Q: How can a nanobody grip a surface where acidic and basic side chains lie beside nonpolar ones? The target is the GIY-YIG domain of UvrABC system protein C from Haloquadratum walsbyi.

Target sequence: AEPGVYQFLEDNTVRYVGKALELRDRVRSYADPRSERIRQMVARADDIDIALTETETQALLLEANLIKRHQPRYNV

Starting nanobody: EVQLVESGGGLVKPGGSLRLSCAASGRISSAFRMAWFRQAPGKEREFVSAIKGSGRTYYADSVKGRFTISRDNAKNSLYLQMNSLRAEDTAVYYCAAVLVPLSISDPSDWLYWGQGTLVTVSS

Modelled complex:
């Protein structure tokens, strides 16, 4: 397990934040996005930052904090 | 579903220069990190350089100052300008891509690979 959070960026602006228990697998799935909204986000992104956490609970809390802080355009 | 095709390899004398290209097609975007790896006969594939869509670059110590990586996000193309070439730079050079590697220098973290282009540095 590789719990953590990921951030898609466009011109240093955080556009989408997510978390995963299996971080590598989750990020790799964005090569084939399942929705038009996410496909558009990925197409515009120029970077992805990741941060591994020790636990899934830590990843959840970090994700919530980053969403609150950045108000990312593509998060619902 | 991403295809990578390298070109630009060849024979060059020590001290010479070559420019490698990698054309990417399929479901690729500026979000992908792209890299060059190389493999000399009888050796393991080793990291050379990587670049983010944002333009941030990474280099192995052995090539720093001599090689320059670049990319064209509009064309989904990757380049490697190799200057001051040495015999130990002789290898098959591979283009690689992934959305994000956990370890940039670990070949197993890169998902898509080209077939490679041979660079021979010999007098």
């Amino acid at each position: 397990a590789e719990p953590g959070v990921y951030q898609f960026l466009e011109d240093n602006t955080v556009r989408y934040v997510g978390k995963a228990l299996e971080l590598r697998d989750r990020v790799r799935s964005y090569a084939d996005p399942r929705s038009e909204r996410i496909r558009q986000m990925v197409a515009r992104a120029d970077d992805i930052d990741i941060a591994l956490t020790e636990t899934e609970t830590q990843a959840l809390l970090l994700e919530a904090n980053l969403i609150k802080r950045h108000q990312p355009r593509y998060n619902v | 579903e991403v295809q990578l095709v390298e070109s630009g390899g060849g024979l060059v004398k020590p001290g010479g220069s070559l420019r490698l290209s990698c054309a990417a097609s399929g479901r690729i975007s500026s979000a992908f990190r792209m890299a060059w790896f190389r493999q000399a006969p009888g050796k393991e594939r080793e990291f050379v350089s990587a670049i983010k869509g944002s333009g941030r670059t990474y280099y192995a110590d052995s090539v720093k100052g001599r090689f320059t990586i670049s990319r064209d996000n509009a064309k989904n193309s990757l380049y490697l300008q190799m200057n001051s070439l040495r015999a130990e730079d002789t290898a098959v050079y591979y283009c690689a891509a992934v959305l994000v590697p956990l370890s940039i220098s670990d070949p197993s973290d890169w998902l898509y690979w080209g077939q490679g282009t041979l660079v021979t540095v010999s007098s």

A: It has to cover nonpolar groups while leaving charges paired or in water. Every structure and outcome here is a computed prediction, not an assay result. Numbering is sequential along each chain, without an antibody scheme. Each mutant is compared with the parent sequence, meaning the best design so far.

Q: What does Ser30Arg do in the binder's CDR1?

A: Ser30 hydrogen-bonds to the target's Ala45 backbone and rests against its Asp46. The modelled interaction gets slightly stronger, and this mutant becomes the parent sequence. Arg30 bonds to the target's Arg44 backbone and forms a salt bridge with Asp46, which may explain the gain.

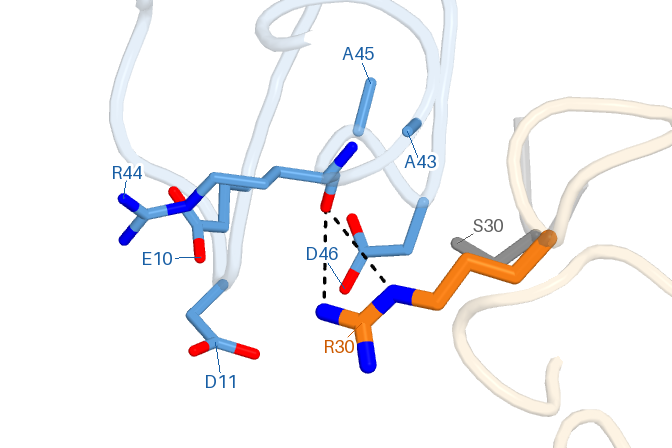
Ser30Arg near target Arg44, Ala45 and Asp46, with the old side chain gray, the new one orange and target residues blue. Dashes in these pictures mark polar contacts in a single prediction; the text follows the consensus of the predictions, so the two can differ.

Q: What about Arg27Val, Val100Ile and Tyr112Met?

A: Arg27 pairs with target Asp32. In CDR3, Val100 touches target Val27, Ile48 and Ile50, while Tyr112 grazes target Ala31. The mutant comes out far behind in the prediction and is dropped. No reliable binding arrangement emerges, so contacts cannot explain why.

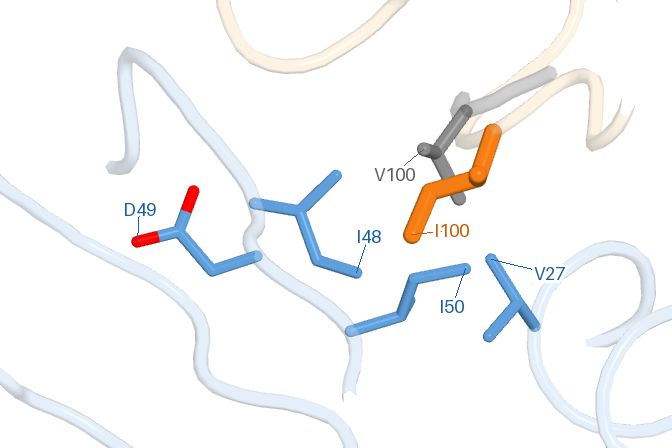
Val100Ile beside target Val27, Ile48 and Ile50.

Q: And Gly53Arg, in CDR2?

A: Gly53 only brushes target Asp46. The prediction is about level, so the parent sequence stays. Arg53 lies against Asp46 without a salt bridge, and gains elsewhere may be offset by lost packing at binder Arg30, Phe32 and Lys52.

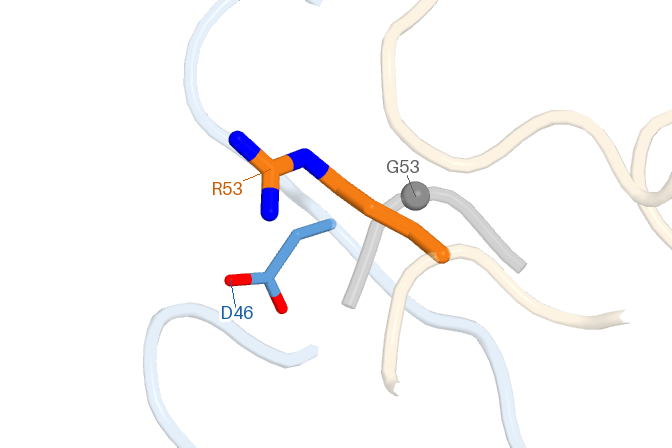
Gly53Arg beside target Asp46.

Q: How do Ala31Ile and Leu111Asp fare?

A: Binder Ala31 meets target Ala45 through packing and a backbone hydrogen bond; Leu111, in CDR3, has no lasting partner. The modelled interaction gets stronger, and both replacements are kept. Ile31 nestles among target Phe8, Val42, Ala45, Asp47 and Ile48, while Asp111 forms a salt bridge with target Arg28. Fuller nonpolar packing, the new charge pair or both could be responsible.

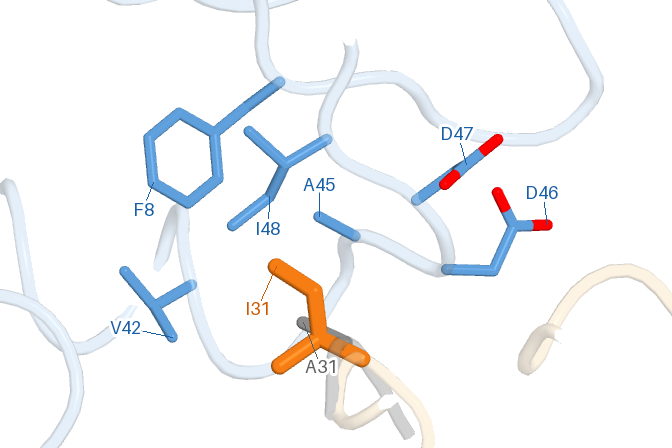
Ala31Ile among target Phe8, Val42, Ala45 and Ile48.

Q: What happens with Ser29Pro, Lys52Arg and Leu102Ile?

A: Ser29 has no stable contact, Lys52 pairs with target Asp47 and Asp49, and Leu102 touches target Arg24 and Ile50. The modelled interaction hardly changes, and none is kept. Pro29 remains unengaged, Arg52 retains both salt bridges, and Ile102 touches target Leu23 and Arg24. Binder Ser54 gains a hydrogen bond while Arg27 loses its salt bridge, so effects may cancel.

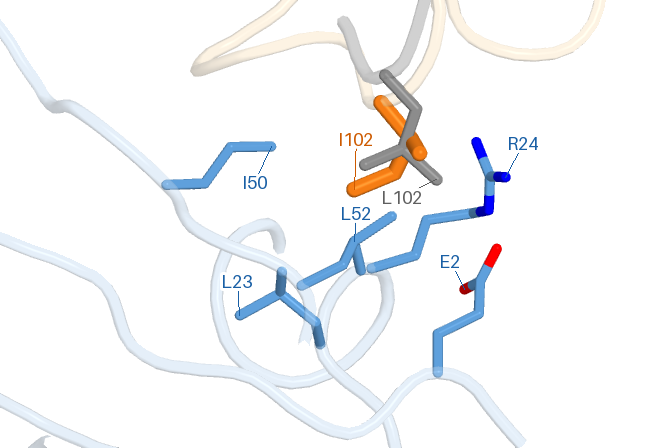
Leu102Ile near target Leu23, Arg24 and Ile50.

Q: And Arg30Trp, Ser54Asn and Asp109Gln?

A: Arg30 and Ser54 bond to the target backbone at Arg44 and Asp46 respectively, and Asp109 pairs with target Arg24. The modelled interaction gets much weaker, so the parent sequence stands. The complex is too uncertain to read contacts from, though removing two charges could contribute.

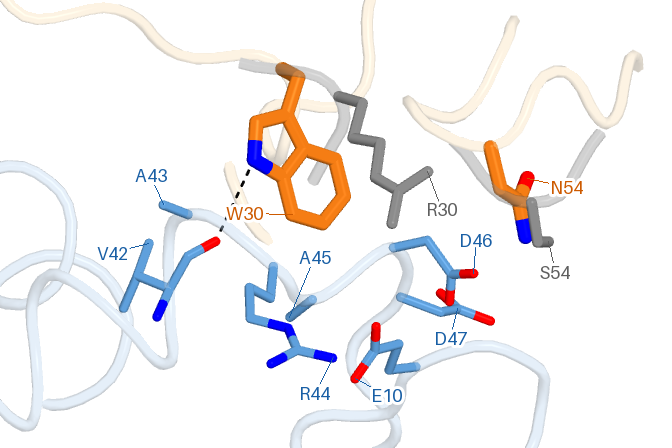
Arg30Trp and Ser54Asn near target Arg44, Asp46 and Asp47.

Q: What comes of Ile31Trp, Leu99Trp and Leu102Gln?

A: Ile31 occupies the patch around target Phe8; Leu99 spans target Val27, Arg28, Tyr30, Ala31 and Ile48; Leu102 meets target Arg24 and Ile50. This mutant falls behind in the prediction and is set aside. Trp31 still packs broadly, but Trp99 retains only Arg28 and Ala31, and Gln102 only Arg24. Poorer nonpolar coverage may be the cause, along with salt bridges lost by binder Arg27 and Asp109.

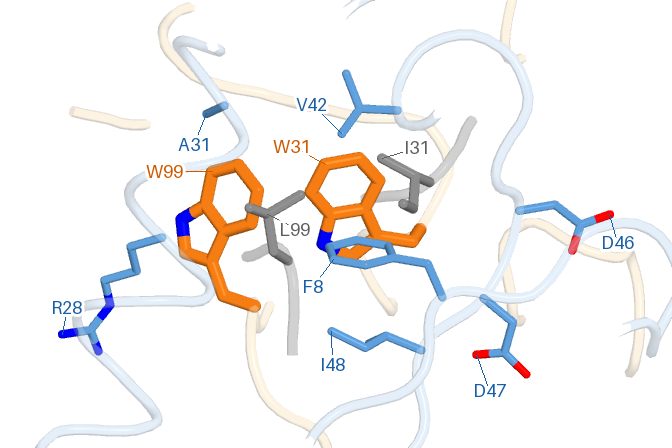
Ile31Trp and Leu99Trp near target Phe8, Arg28, Ala31 and Ile48.

Q: What about Lys52Arg, Leu102Ile and Ile104Pro?

A: Lys52 bridges target Asp47 and Asp49, Leu102 touches target Arg24 and Ile50, and Ile104 has no regular partner. The mutant comes out ahead in the prediction, and all three carry forward. Each position keeps the same partners or lack of them, and binder Ser54 gains a hydrogen bond to target Asp47, so contacts explain little. The first two replacements made no clear difference alongside Ser29Pro, which hints that Pro104 helps, perhaps by stiffening CDR3, but no mutant isolates it.

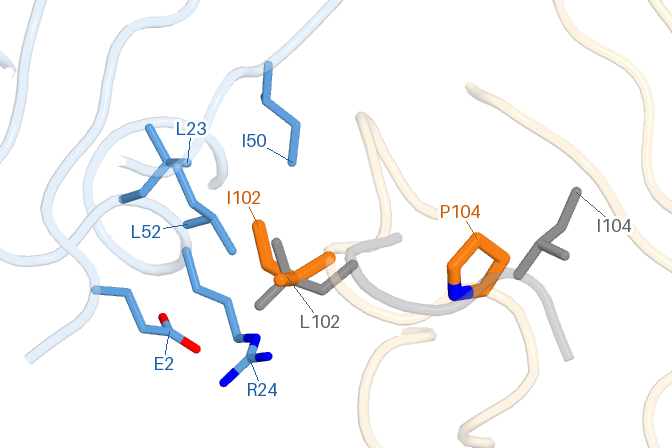
Leu102Ile and Ile104Pro with target Leu23, Arg24 and Ile50.

Q: How about Gly53Lys with Val100Tyr?

A: Gly53 skims target Asp46, and Val100 sits against target Val27, Ile48 and Ile50. The prediction puts this mutant far behind, and it is discarded. Lys53 reaches the target's Ala45 backbone and Asp46, but Tyr100 loses Val27, and binder Ile31 loses target Ala45 and Ile48. The larger side chains may push the nonpolar surfaces out of register.

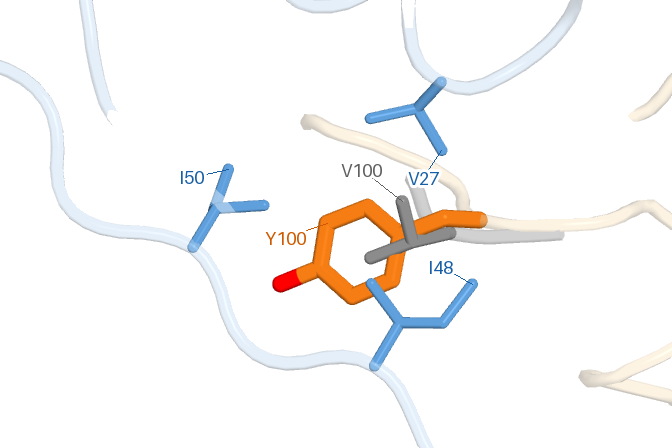
Val100Tyr beside target Val27, Ile48 and Ile50.

Q: What do Arg30Ser and Ile102Leu do together?

A: Arg30 now bonds to the target backbone at Arg44 and Ala45, and Ile102 touches target Arg24 and Ile50. The modelled interaction gets weaker, so neither is adopted. Ser30 keeps the Ala45 bond and touches target Asp46 but misses Arg44, while Leu102 loses Ile50. Either loss could matter.

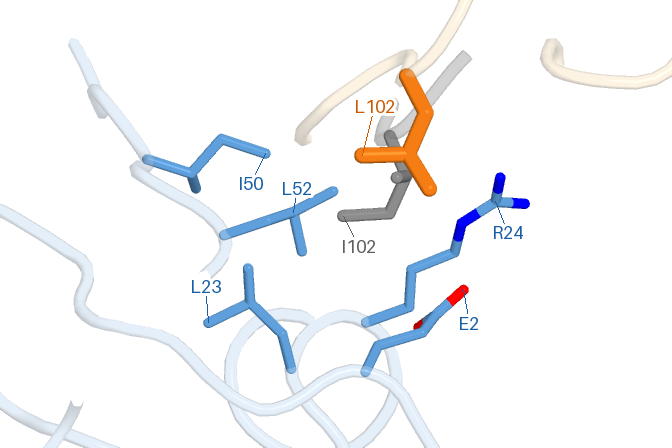
Ile102Leu near target Arg24 and Ile50.

Q: And Arg27Gly with Leu99Tyr?

A: Arg27 pairs with target Asp32, while Leu99 covers target Val27, Arg28, Tyr30 and Ala31. The pair comes out far behind in the prediction and is dropped. Gly27 holds nothing, and Tyr99 no longer reaches Tyr30. The missing salt bridge and a poorly fitting ring are both plausible causes.

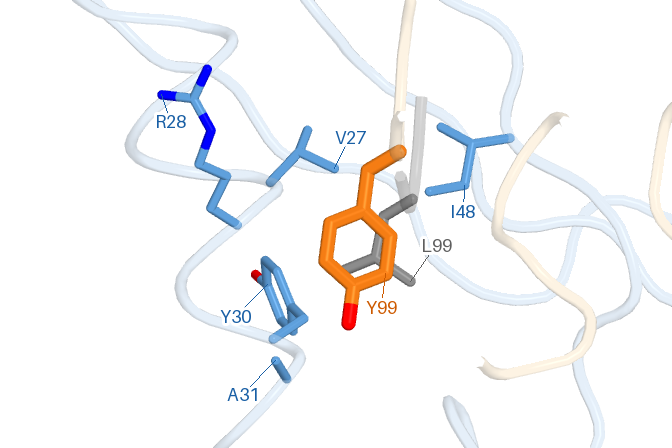
Leu99Tyr among target Val27, Arg28, Tyr30 and Ala31.

Q: What does Ser108Tyr do in CDR3?

A: Ser108 makes only glancing contact with target Arg28. The prediction is essentially unchanged, and serine stays. Tyr108 scarcely reaches Arg28 either, suggesting that this position lies at the margin of the interface.

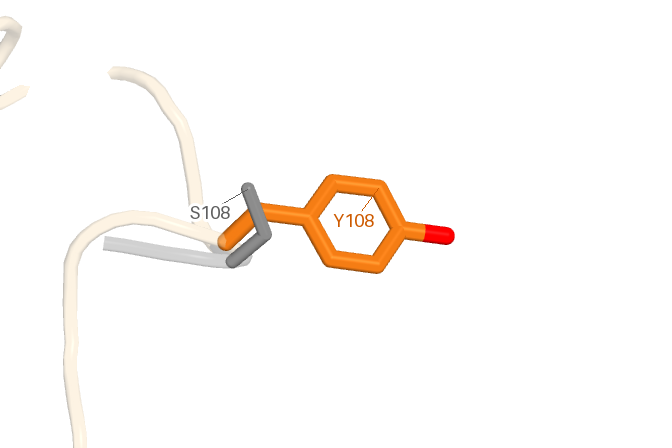
Ser108Tyr, with no target residue close enough to draw.

Q: How does Arg33Tyr fare with Ile102Leu?

A: Arg33 hydrogen-bonds to the target's Ile48 backbone, and Ile102 rests on target Arg24 and Ile50. The modelled interaction weakens, leaving the parent sequence in place. Tyr33 keeps the backbone bond, but Leu102 trades Ile50 for target Leu23, and binder Arg27 loses its salt bridge. Those shifts may account for the decline, though neither replacement can be singled out.

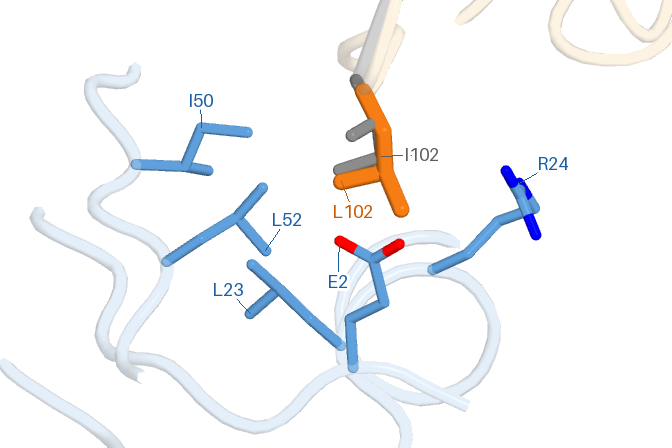
Ile102Leu beside target Leu23, Arg24 and Ile50.

Q: What about Ile31Gly and Arg56Asn?

A: Ile31 contacts target Phe8 and the stretch from Ala45 to Ile48; Arg56 has no persistent partner. This mutant comes out behind in the prediction and is not kept. Gly31 merely brushes target Ala45 and Asp46, and Asn56 stays unengaged. Lost packing at position 31 seems the likelier cause.

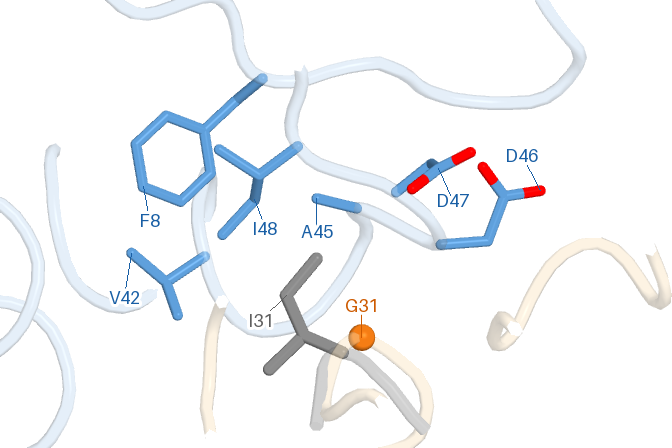
Ile31Gly among target Phe8, Ala45, Asp46 and Ile48.

Q: And Arg30Ser alone?

A: Arg30 bonds to the backbone of target Arg44 and Ala45. With serine the modelled interaction gets weaker, so arginine remains. Ser30 reaches only Ala45, while binder Arg27 loses its salt bridge and Leu99 some packing. Arginine's reach may help seat the wider interface. This replacement could also suffice to explain the earlier result with Ile102Leu.

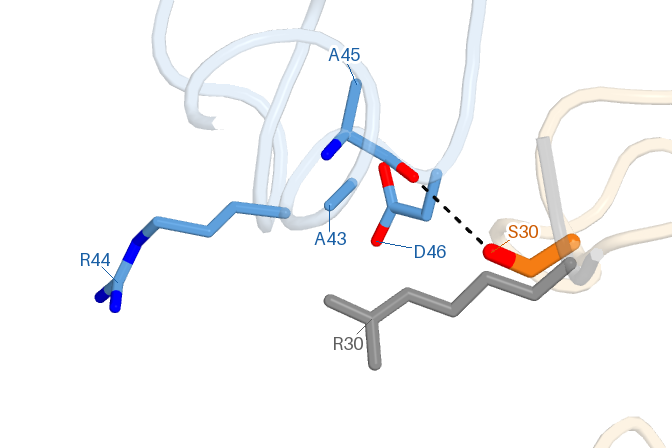
Arg30Ser near target Arg44, Ala45 and Asp46.

Q: What happens with Ile28Thr and Asp111Leu?

A: Ile28 has no consistent contact, whereas Asp111 forms a salt bridge with target Arg28. The mutant lands behind in the prediction and is rejected. Neither new residue engages the target steadily, and binder Leu99 also loses Arg28. Removing the charge pair is the likely cost, though Thr28 may contribute.

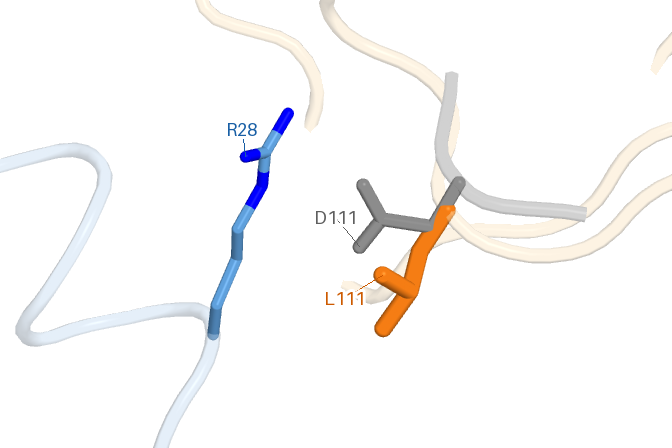
Asp111Leu beside target Arg28.

Q: Which design is best overall?

A: The one carrying Ser30Arg, Ala31Ile, Lys52Arg, Leu102Ile, Ile104Pro and Leu111Asp. It comes out far ahead of the start in the prediction, with moderate confidence in its modelled interface.

Final nanobody: EVQLVESGGGLVKPGGSLRLSCAASGRISRIFRMAWFRQAPGKEREFVSAIRGSGRTYYADSVKGRFTISRDNAKNSLYLQMNSLRAEDTAVYYCAAVLVPISPSDPSDWDYWGQGTLVTVSS

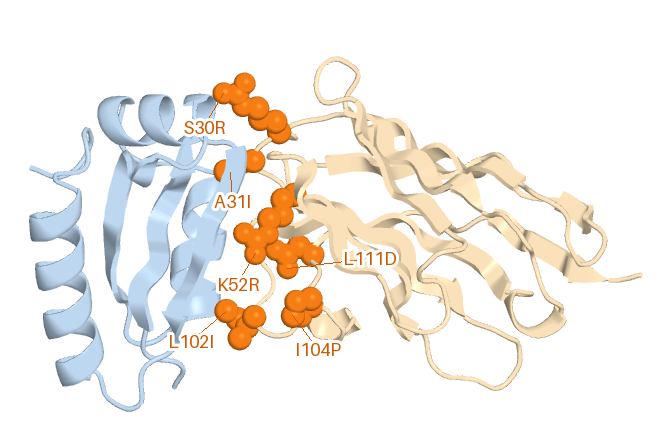
The final complex, with the target pale blue, the binder pale orange and side chains that differ from the start as orange spheres.

Q: What does this target want from a binder?

A: The predictions favor medium-sized aliphatic side chains flanked by matched charges. Binder Ile31 covers the patch around target Phe8 and Ile48, while Leu99, Val100 and Ile102 cover the surface around target Val27 and Ile50.

They favor positive binder residues facing the target's acids, Arg27 at Asp32 and Arg52 or Lys52 at Asp47 and Asp49, and negative ones facing its arginines, Asp109 at Arg24 and Asp111 at Arg28. Binder Arg30, Arg33 and Ser54 add hydrogen bonds to the target backbone. Only the preference for arginine over serine at 30 rests on single replacements; the rest is inferred from contacts and combinations.

The predictions argue against large aromatics at binder positions 99 and 100, glycine at 31, and removing the charged partners at 27, 109 and 111.